Target, a rhodanese-like domain-containing protein from Hyunsoonleella: MMKQLSFLGIFMLVSITSGCQMNSGNSEVLKPSVFKDSISKENIQLVDVRKPKEFKEFHIPGAININYFSDYFLDSLMVLDPECSVFIYCRSGKRSSKSVEQFEKAGFEKIYQLEGGLLEWKSNAFPTVSE

Starting design, a 92-residue minibinder: SELREIFRFFEERFARAIERAARRGFDPEFLREVLEHFKARAEEEFSLVEAFARVSSSSPSEIDRKFRRVMNRVFRSTLEAAGLPELALEQD

Co-folded model of the target and the binder:
């Protein structure tokens, strides 16, 4: 549903149909156990948006690293398939939450975040690997 | 997968674009820096696509197509950032 700006006077149509707004994709924050179960399935895209040095120290198995602070972050998202779900995380959830807009610009509609980031992941004793 | 061949194609194409700029009188030291920036960025994207390929269920041809799009974007955006956007539109 498109939101409309009414223009008074002559231009009035509109409105928009309802609802949708840029109801483009859904961005949902998942508790660590739900996130862990979700990423154990096939055909998922797991993205660590932290800096490369943080990633090399430890990360969730199967993650690929796309640094949110890179000047080329949006371009690097082109490697992924926007028709598929993407699971994103960072250290605490802050960077991943801020990155949602960029994933939406890249065409992603099903975006899932790790609640509390790696801090919460590790407090649940869930596995990590190093490079 | 043809990722390495795609990478070489764009690397060579960028080098040819730089050669055209040199013939137009652009500063050689500046052009060397632009080329090195392209190579560094292209290598970064190549590594990312390789990492994605290891975990993705996408077919090799789908991954190749994505990589061509990424490399084309790197090609054009590097030239635009250098103030040389016309070179991105020219034929070799």
């Amino acid at each position: 549903m498109m939101k409309q700006l009414s223009f008074l006077g002559i231009f009035m149509l509109v409105s928009i149909t309802s609802g949708c707004q840029m109801n483009s994709g859904n961005s949902e924050v998942l508790k660590p156990s739900v996130f862990k179960d979700s990423i154990s399935k096939e055909n998922i895209q797991l993205v660590d948006v932290r800096k490369p040095k943080e990633f090399k120290e430890f990360h969730i198995p199967g993650a690929i690293n796309i640094n949110y602070f890179s000047d080329y972050f949006l371009d690097s998202l082109m490697v992924l398939d926007p028709e598929c779900s993407v699971f994103i995380y960072c250290r605490s959830g802050k960077r991943s939450s801020k990155s949602v807009e960029q994933f939406e610009k890249a065409g992603f509609e099903k975006i899932y975040q790790l609640e509390g980031g790696l801090l919460e992941w590790k407090s649940n004793a869930f596995p990590t690997v190093s490079e | 997968s043809e990722l390495r061949e795609i990478f070489r194609f764009f690397e060579e194409r960028f080098a040819r674009a730089i050669e055209r700029a040199a013939r137009r009188g652009f500063d050689p030291e500046f052009l060397r820096e632009v080329l090195e920036h392209f190579k560094a960025r292209a290598e970064e994207e190549f590594s990312l696509v390789e990492a994605f390929a290891r975990v993705s269920s996408s077919s090799p041809s789908e991954i190749d197509r994505k990589f061509r799009r990424v490399m084309n974007r790197v090609f054009r955006s590097t030239l635009e950032a250098a103030g040389l956007p016309e070179l991105a539109l020219e034929q070799d």

The binder's second and third helices lie across a surface where the target's hydrophobic I64, I66, M78, V79 and L80 are joined by its Y72, S76 and acidic D75. Residues belong to the binder unless marked as the target's. All structures and binding changes here are computed predictions, and none has been observed experimentally. Each trial mutates the template, the best design so far, and is compared with it.

Problem 1. H37, on helix 2, packs against target Y72 and hydrogen-bonds to it. What is H37Q predicted to do to the interaction?

Solution. It tightens the modelled interaction, and the variant becomes the template. Q37 keeps the hydrogen bond without the packing, so a flexible polar side chain may fit here more easily than a ring.

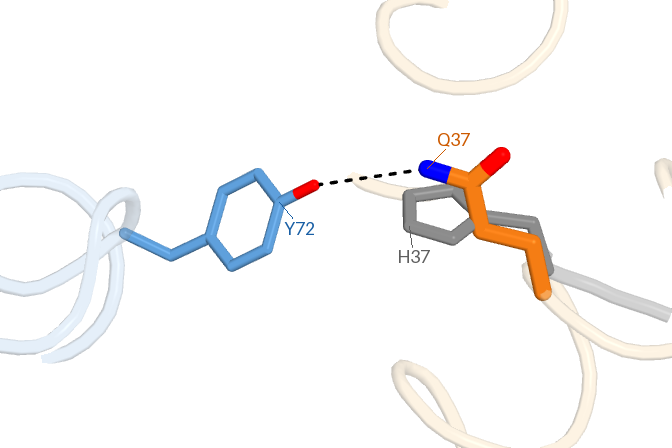
H37Q beside target Y72, with the old side chain gray, the new one orange and target residues blue. In every panel, a dashed line is a polar contact in that particular model; only those that persist from model to model count as bonds in the text.

Problem 2. R41 packs on target Y72, R73 packs on target D75, and both form salt bridges with that aspartate. With R41L and R73K, does predicted binding go up, down or stay flat?

Solution. Sharply down, with no reliable pose. Leucine cannot pair with an acid, which makes R41L a suspect, though neither mutation is tested alone.

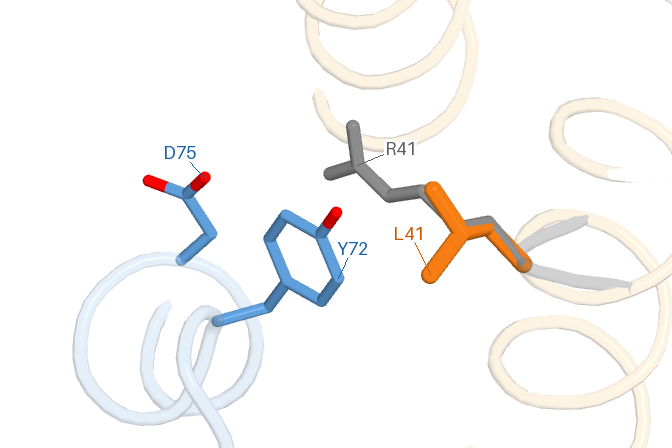
R41L near target Y72 and D75, overlaid on the template's pose.

Problem 3. R41 touches target Y72 and D75, E45 packs and hydrogen-bonds with target S76, and D92 has no lasting contact. Will R41K, E45I and D92Q let the modelled binder engage more strongly?

Solution. Yes, and all three enter the template. K41 retains the packing and salt bridge, I45 rests on target V79, and Q92 stays free. A40 and E44 now pack on target Y72, and E44 hydrogen-bonds to target S70. These gains may outweigh the loss of R73's salt bridge and S57's hydrogen bond to target N43, but the credit cannot be divided.

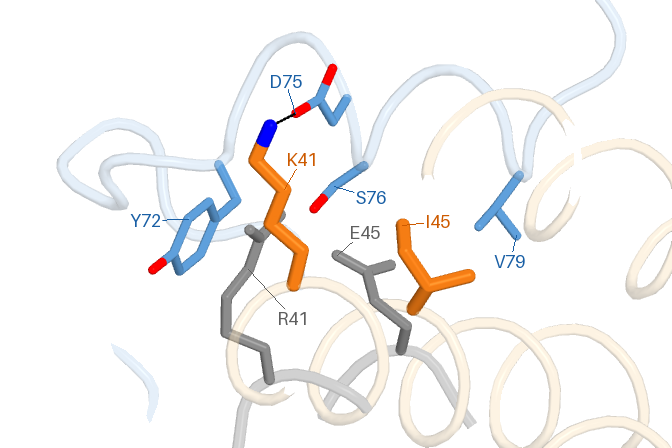
E45I and R41K with target Y72, D75, S76 and V79.

Problem 4. I45 packs against target V79. What is the likely effect of I45L?

Solution. No real change in predicted binding, so I45 stays. Leucine packs on target S76 instead, and E44 loses a hydrogen bond to that serine. The two similar hydrophobes seem interchangeable here.

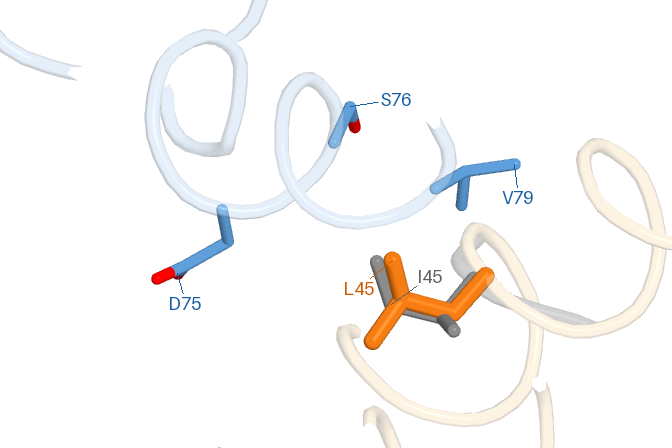
I45L with target D75, S76 and V79.

Problem 5. A40 lies against target Y72. What is A40R likely to do to binding?

Solution. Next to nothing, by prediction, and A40 stays. Arginine keeps the packing and adds a hydrogen bond to the tyrosine, a gain perhaps offset by the cost of immobilizing a long side chain.

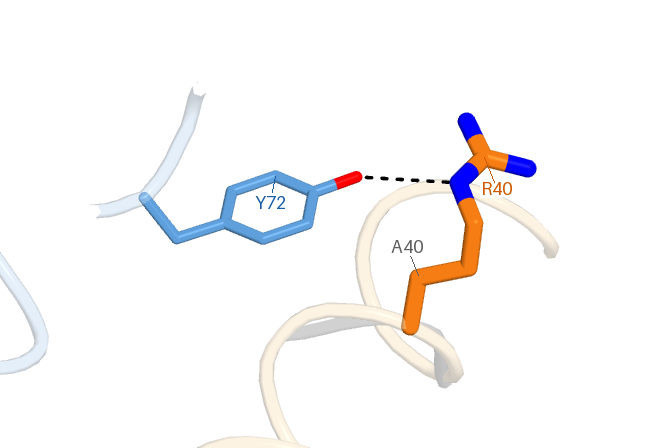
A40R beside target Y72.

Problem 6. V49 packs on target V79, R69 has no lasting contact, and V74 grazes target M78. Good or bad for predicted binding: V49L, R69S and V74E?

Solution. Very bad, and no dependable pose emerges. Leucine may crowd the interface, or glutamate may put charge in a hydrophobic setting, but the cause is unresolved.

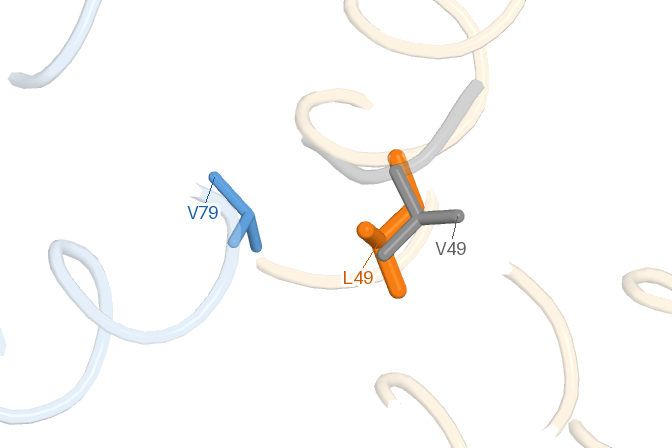
V49L beside target V79.

Problem 7. On helix 3, K66 hydrogen-bonds to the backbone of target V79 and forms a salt bridge with target D81. R69 is free, and V70 packs on target M78. What do K66Y, R69N and V70I do to the modelled interaction?

Solution. They loosen it greatly. Y66 keeps the backbone bond but loses the salt bridge. Both Y66 and I70 gain packing on target V79, while I45 and F52 lose theirs and A51 leaves target I64. The missing charge and the displacement of helix 2 may both contribute.

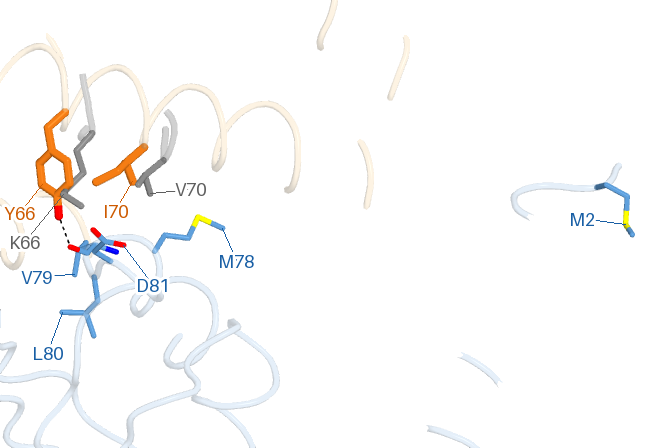
K66Y and V70I with target M78, V79, L80 and D81.

Problem 8. V70 rests on target M78. Up, down or flat: how does V70L affect predicted binding?

Solution. Down. L70 reaches target V79 as well as M78, and K66 also packs on that valine, but A40, I45 and A51 lose their packing. Leucine's shape may push helix 2 out of place.

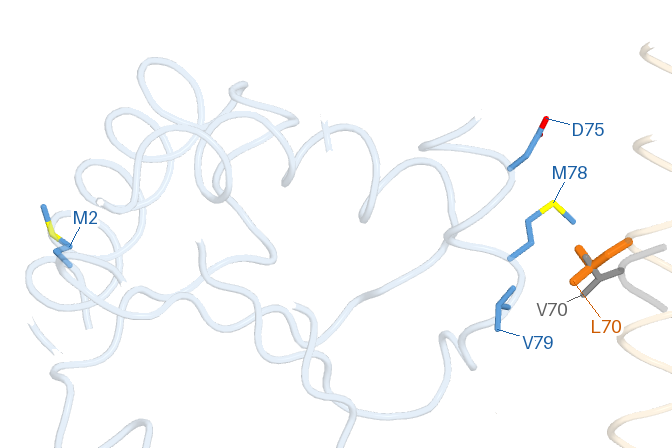
V70L with target D75, M78 and V79.

Problem 9. A51 packs on target I64, K66 holds target V79's backbone and D81, and R73 packs on target M78. Will A51D, K66W and R73H strengthen engagement in the model?

Solution. No, it is far weaker, with no trustworthy pose. Plausible causes include an acid placed against a hydrophobic residue and the loss of K66's salt bridge.

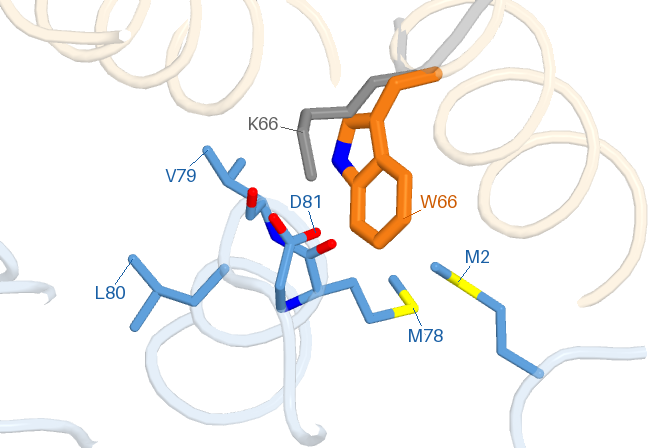
K66W near target M78, V79 and D81, overlaid on the template's pose.

Problem 10. Q37 now only brushes target Y72. What is the likely effect of Q37Y?

Solution. A predicted loss in binding. The pose shifts, and Y37 packs on target Y72 along with F7, L8 and F11 near the target's N-terminus. V34 and A82 also meet target F7. The ring may draw the binder toward this greasy stretch and into a poorer overall fit.

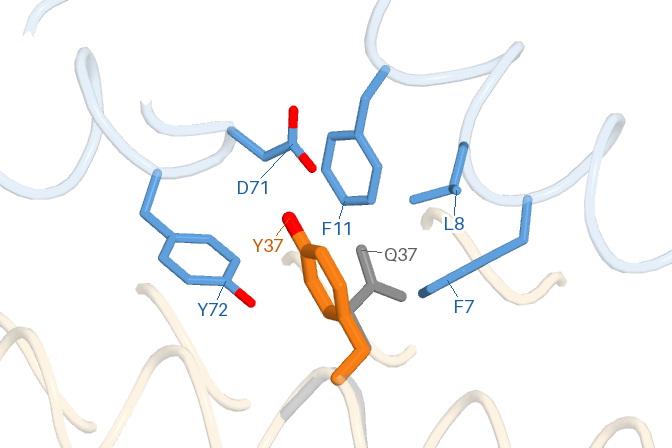
Q37Y with target F7, L8, F11 and Y72, the old binder overlaid on the new pose.

Problem 11. F52 packs on target V79 and L80, and V70 on target M78. What are F52Y and V70I likely to do to binding?

Solution. They are predicted to enhance it, and both join the template. Y52 packs on target I64 and V79 and hydrogen-bonds to target D81. I70 spans target M78 and V79, while I45 lets go of V79. Tyrosine probably suits a spot where hydrophobic surface borders an acid, though neither mutation is isolated.

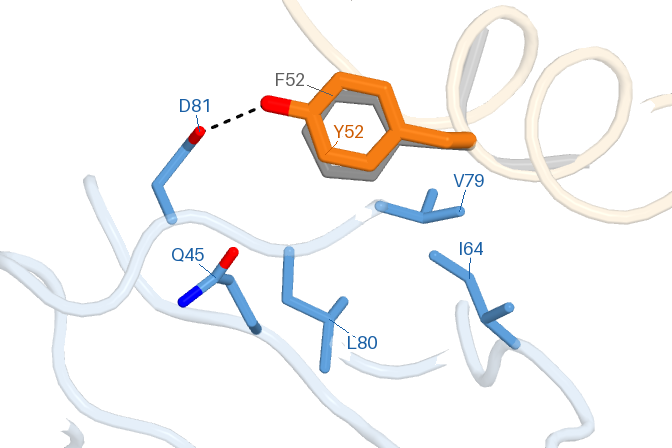
F52Y with target I64, V79, L80 and D81.

Problem 12. Q37 skims target Y72, while Y52 packs on target I64 and V79 and bonds to target D81. Good or bad for predicted binding: Q37Y with Y52V?

Solution. Bad. The pose moves, Y37 hydrogen-bonds to target D71, and V52 keeps only target V79. Helix 3 gains contacts, but K41's salt bridge, E44's bond to target S70 and A40's packing disappear. Valine is probably too short, although Q37Y also lowered predicted binding alone.

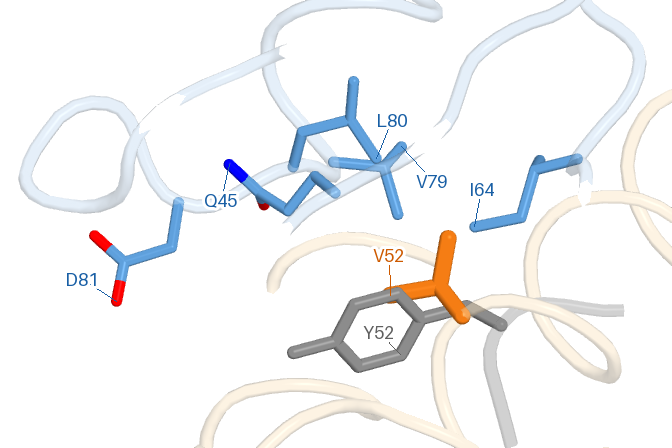
Y52V with target I64, V79 and D81.

Problem 13. A40 touches target Y72, K66 holds target V79's backbone and D81, and R73 lies on target M78. What do A40L, K66G and R73E do to the modelled interaction?

Solution. They loosen it severely, leaving no credible pose. Glycine removes the lysine's bonds and may destabilize the helix, while glutamate could be repelled by target D75.

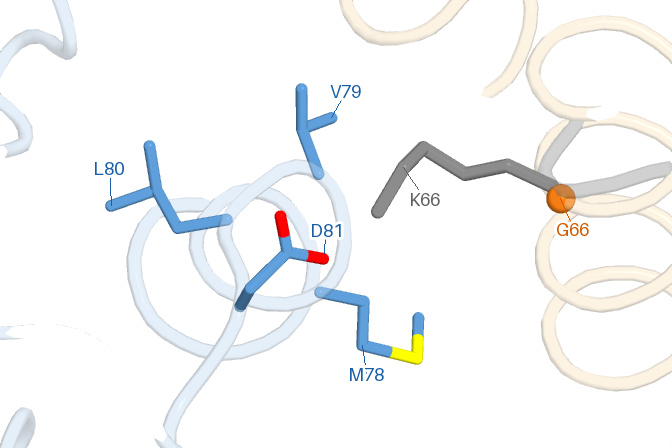
K66G near target V79 and D81, overlaid on the template's pose.

Problem 14. R73 packs on target M78, while R8 and Q91 make no lasting contact. Up, down or flat for predicted binding: R8E, R73T and Q91L?

Solution. Up, and all three pass into the template. T73 still packs on target M78, and E8 and L91 remain off the interface. The contacts do not explain the gain, but position 73 can evidently do without its charge.

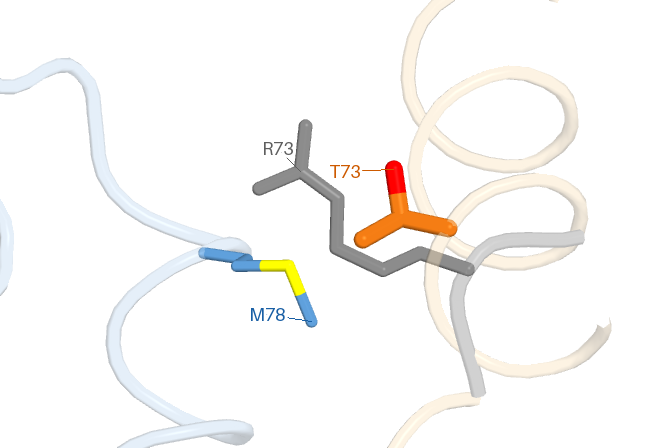
R73T beside target M78.

Problem 15. E44 bonds to target S70 and packs on target Y72, L48 lies on target S76 and V79, and T73 on target M78. Will E44V, L48Y and T73M make the modelled binder engage more strongly?

Solution. No, far less strongly. V44 loses the hydrogen bond, and M73 stays on the target methionine. Y48 adds packing on target I66 and a bond to target N67's backbone, but Y52 loses target V79 and D81. The larger ring at 48 may dislodge its neighbour.

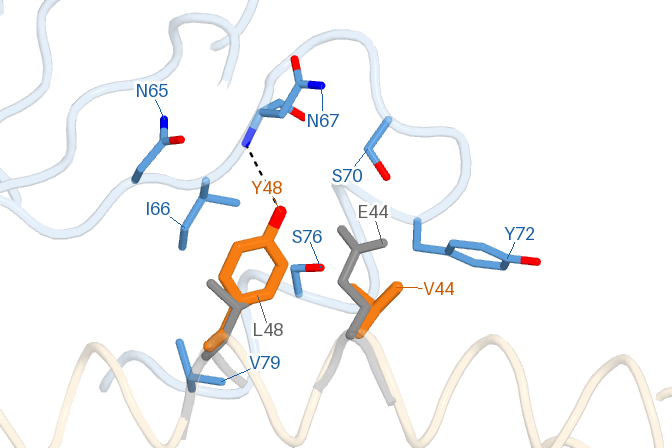
L48Y and E44V with target I66, N67, S70, Y72, S76 and V79.

Problem 16. Y52 contacts target I64, V79 and D81, V55 packs on target G62 and I64, and T73 on target M78. What is the likely effect of Y52L, V55H and T73W?

Solution. A large predicted loss. L52 packs but cannot bond to the aspartate, and H55 makes only glancing contact. These losses seem to outweigh new packing by W73 on target D75, L48 on target I66 and V49 on target V79.

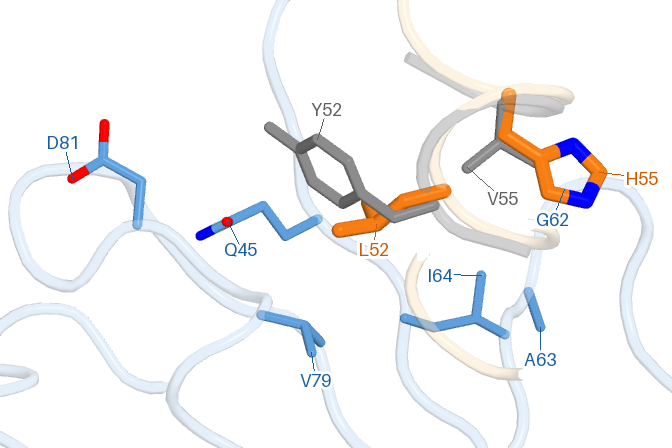
Y52L and V55H with target G62, I64, V79 and D81.

Problem 17. Q37 grazes target Y72, A51 grazes target I64, and K66 holds target V79's backbone and D81. What are Q37D, A51I and K66Y likely to do to binding?

Solution. They are expected to diminish it greatly, and the pose becomes uncertain. Losing the lysine's charge is again a possible cause, as is crowding at 51.

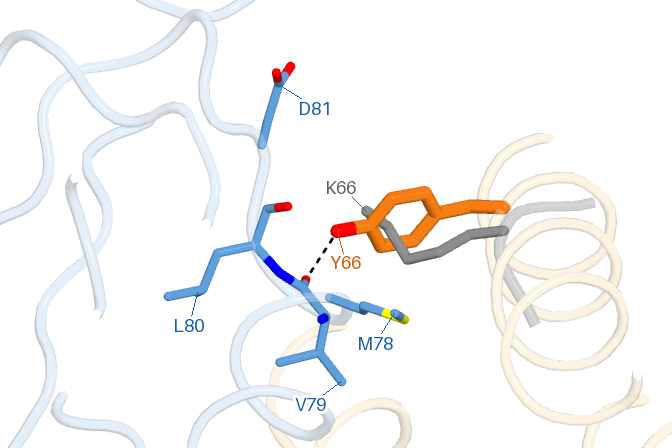
K66Y with target M78, V79 and D81.

Problem 18. K41 and K66 form salt bridges with target D75 and D81 respectively, and I70 packs on target M78 and V79. Good or bad for predicted binding: K41L, K66N and I70W?

Solution. Very bad, with no convincing pose. Neither replacement for lysine can form a salt bridge, and tryptophan may be too large for its place.

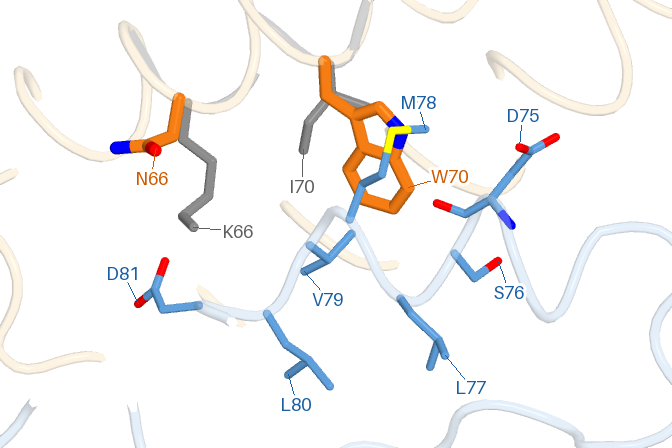
I70W and K66N near target M78, V79 and D81, overlaid on the template's pose.

The best design comes from trial 14 and carries R8E, H37Q, R41K, E45I, F52Y, V70I, R73T, Q91L and D92Q. Its interface is modelled with confidence, and its predicted binding is far better than the starting design's.

Final design: SELREIFEFFEERFARAIERAARRGFDPEFLREVLEQFKAKAEEIFSLVEAYARVSSSSPSEIDRKFRRIMNTVFRSTLEAAGLPELALELQ

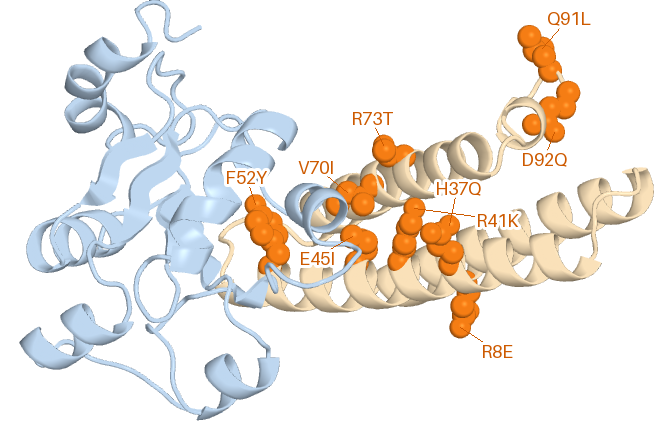
The final complex, with the target pale blue, the binder pale orange and side chains changed from the start as orange spheres.

The predictions favor a hydrophobic centre of moderately sized side chains: L48 on target S76 and V79, V55 on target G62 and I64, and I70 on target M78 and V79, with T73 also against that methionine. At 52 they favor tyrosine, which both packs and bonds to target D81. A40, K41 and E44 surround target Y72, with E44 also bonding to target S70.

They also favor positive charges at 41 and 66, facing target D75 and D81. Every variant lacking either fares far worse, although each carries other mutations too. Position 40 tolerates arginine, and 45 accepts leucine. The predictions discourage tyrosine at 37, leucine at 70 and, less certainly, a large ring at 48 or an aliphatic residue at 52. Extra contacts tend not to help when they displace those already holding the binder in place.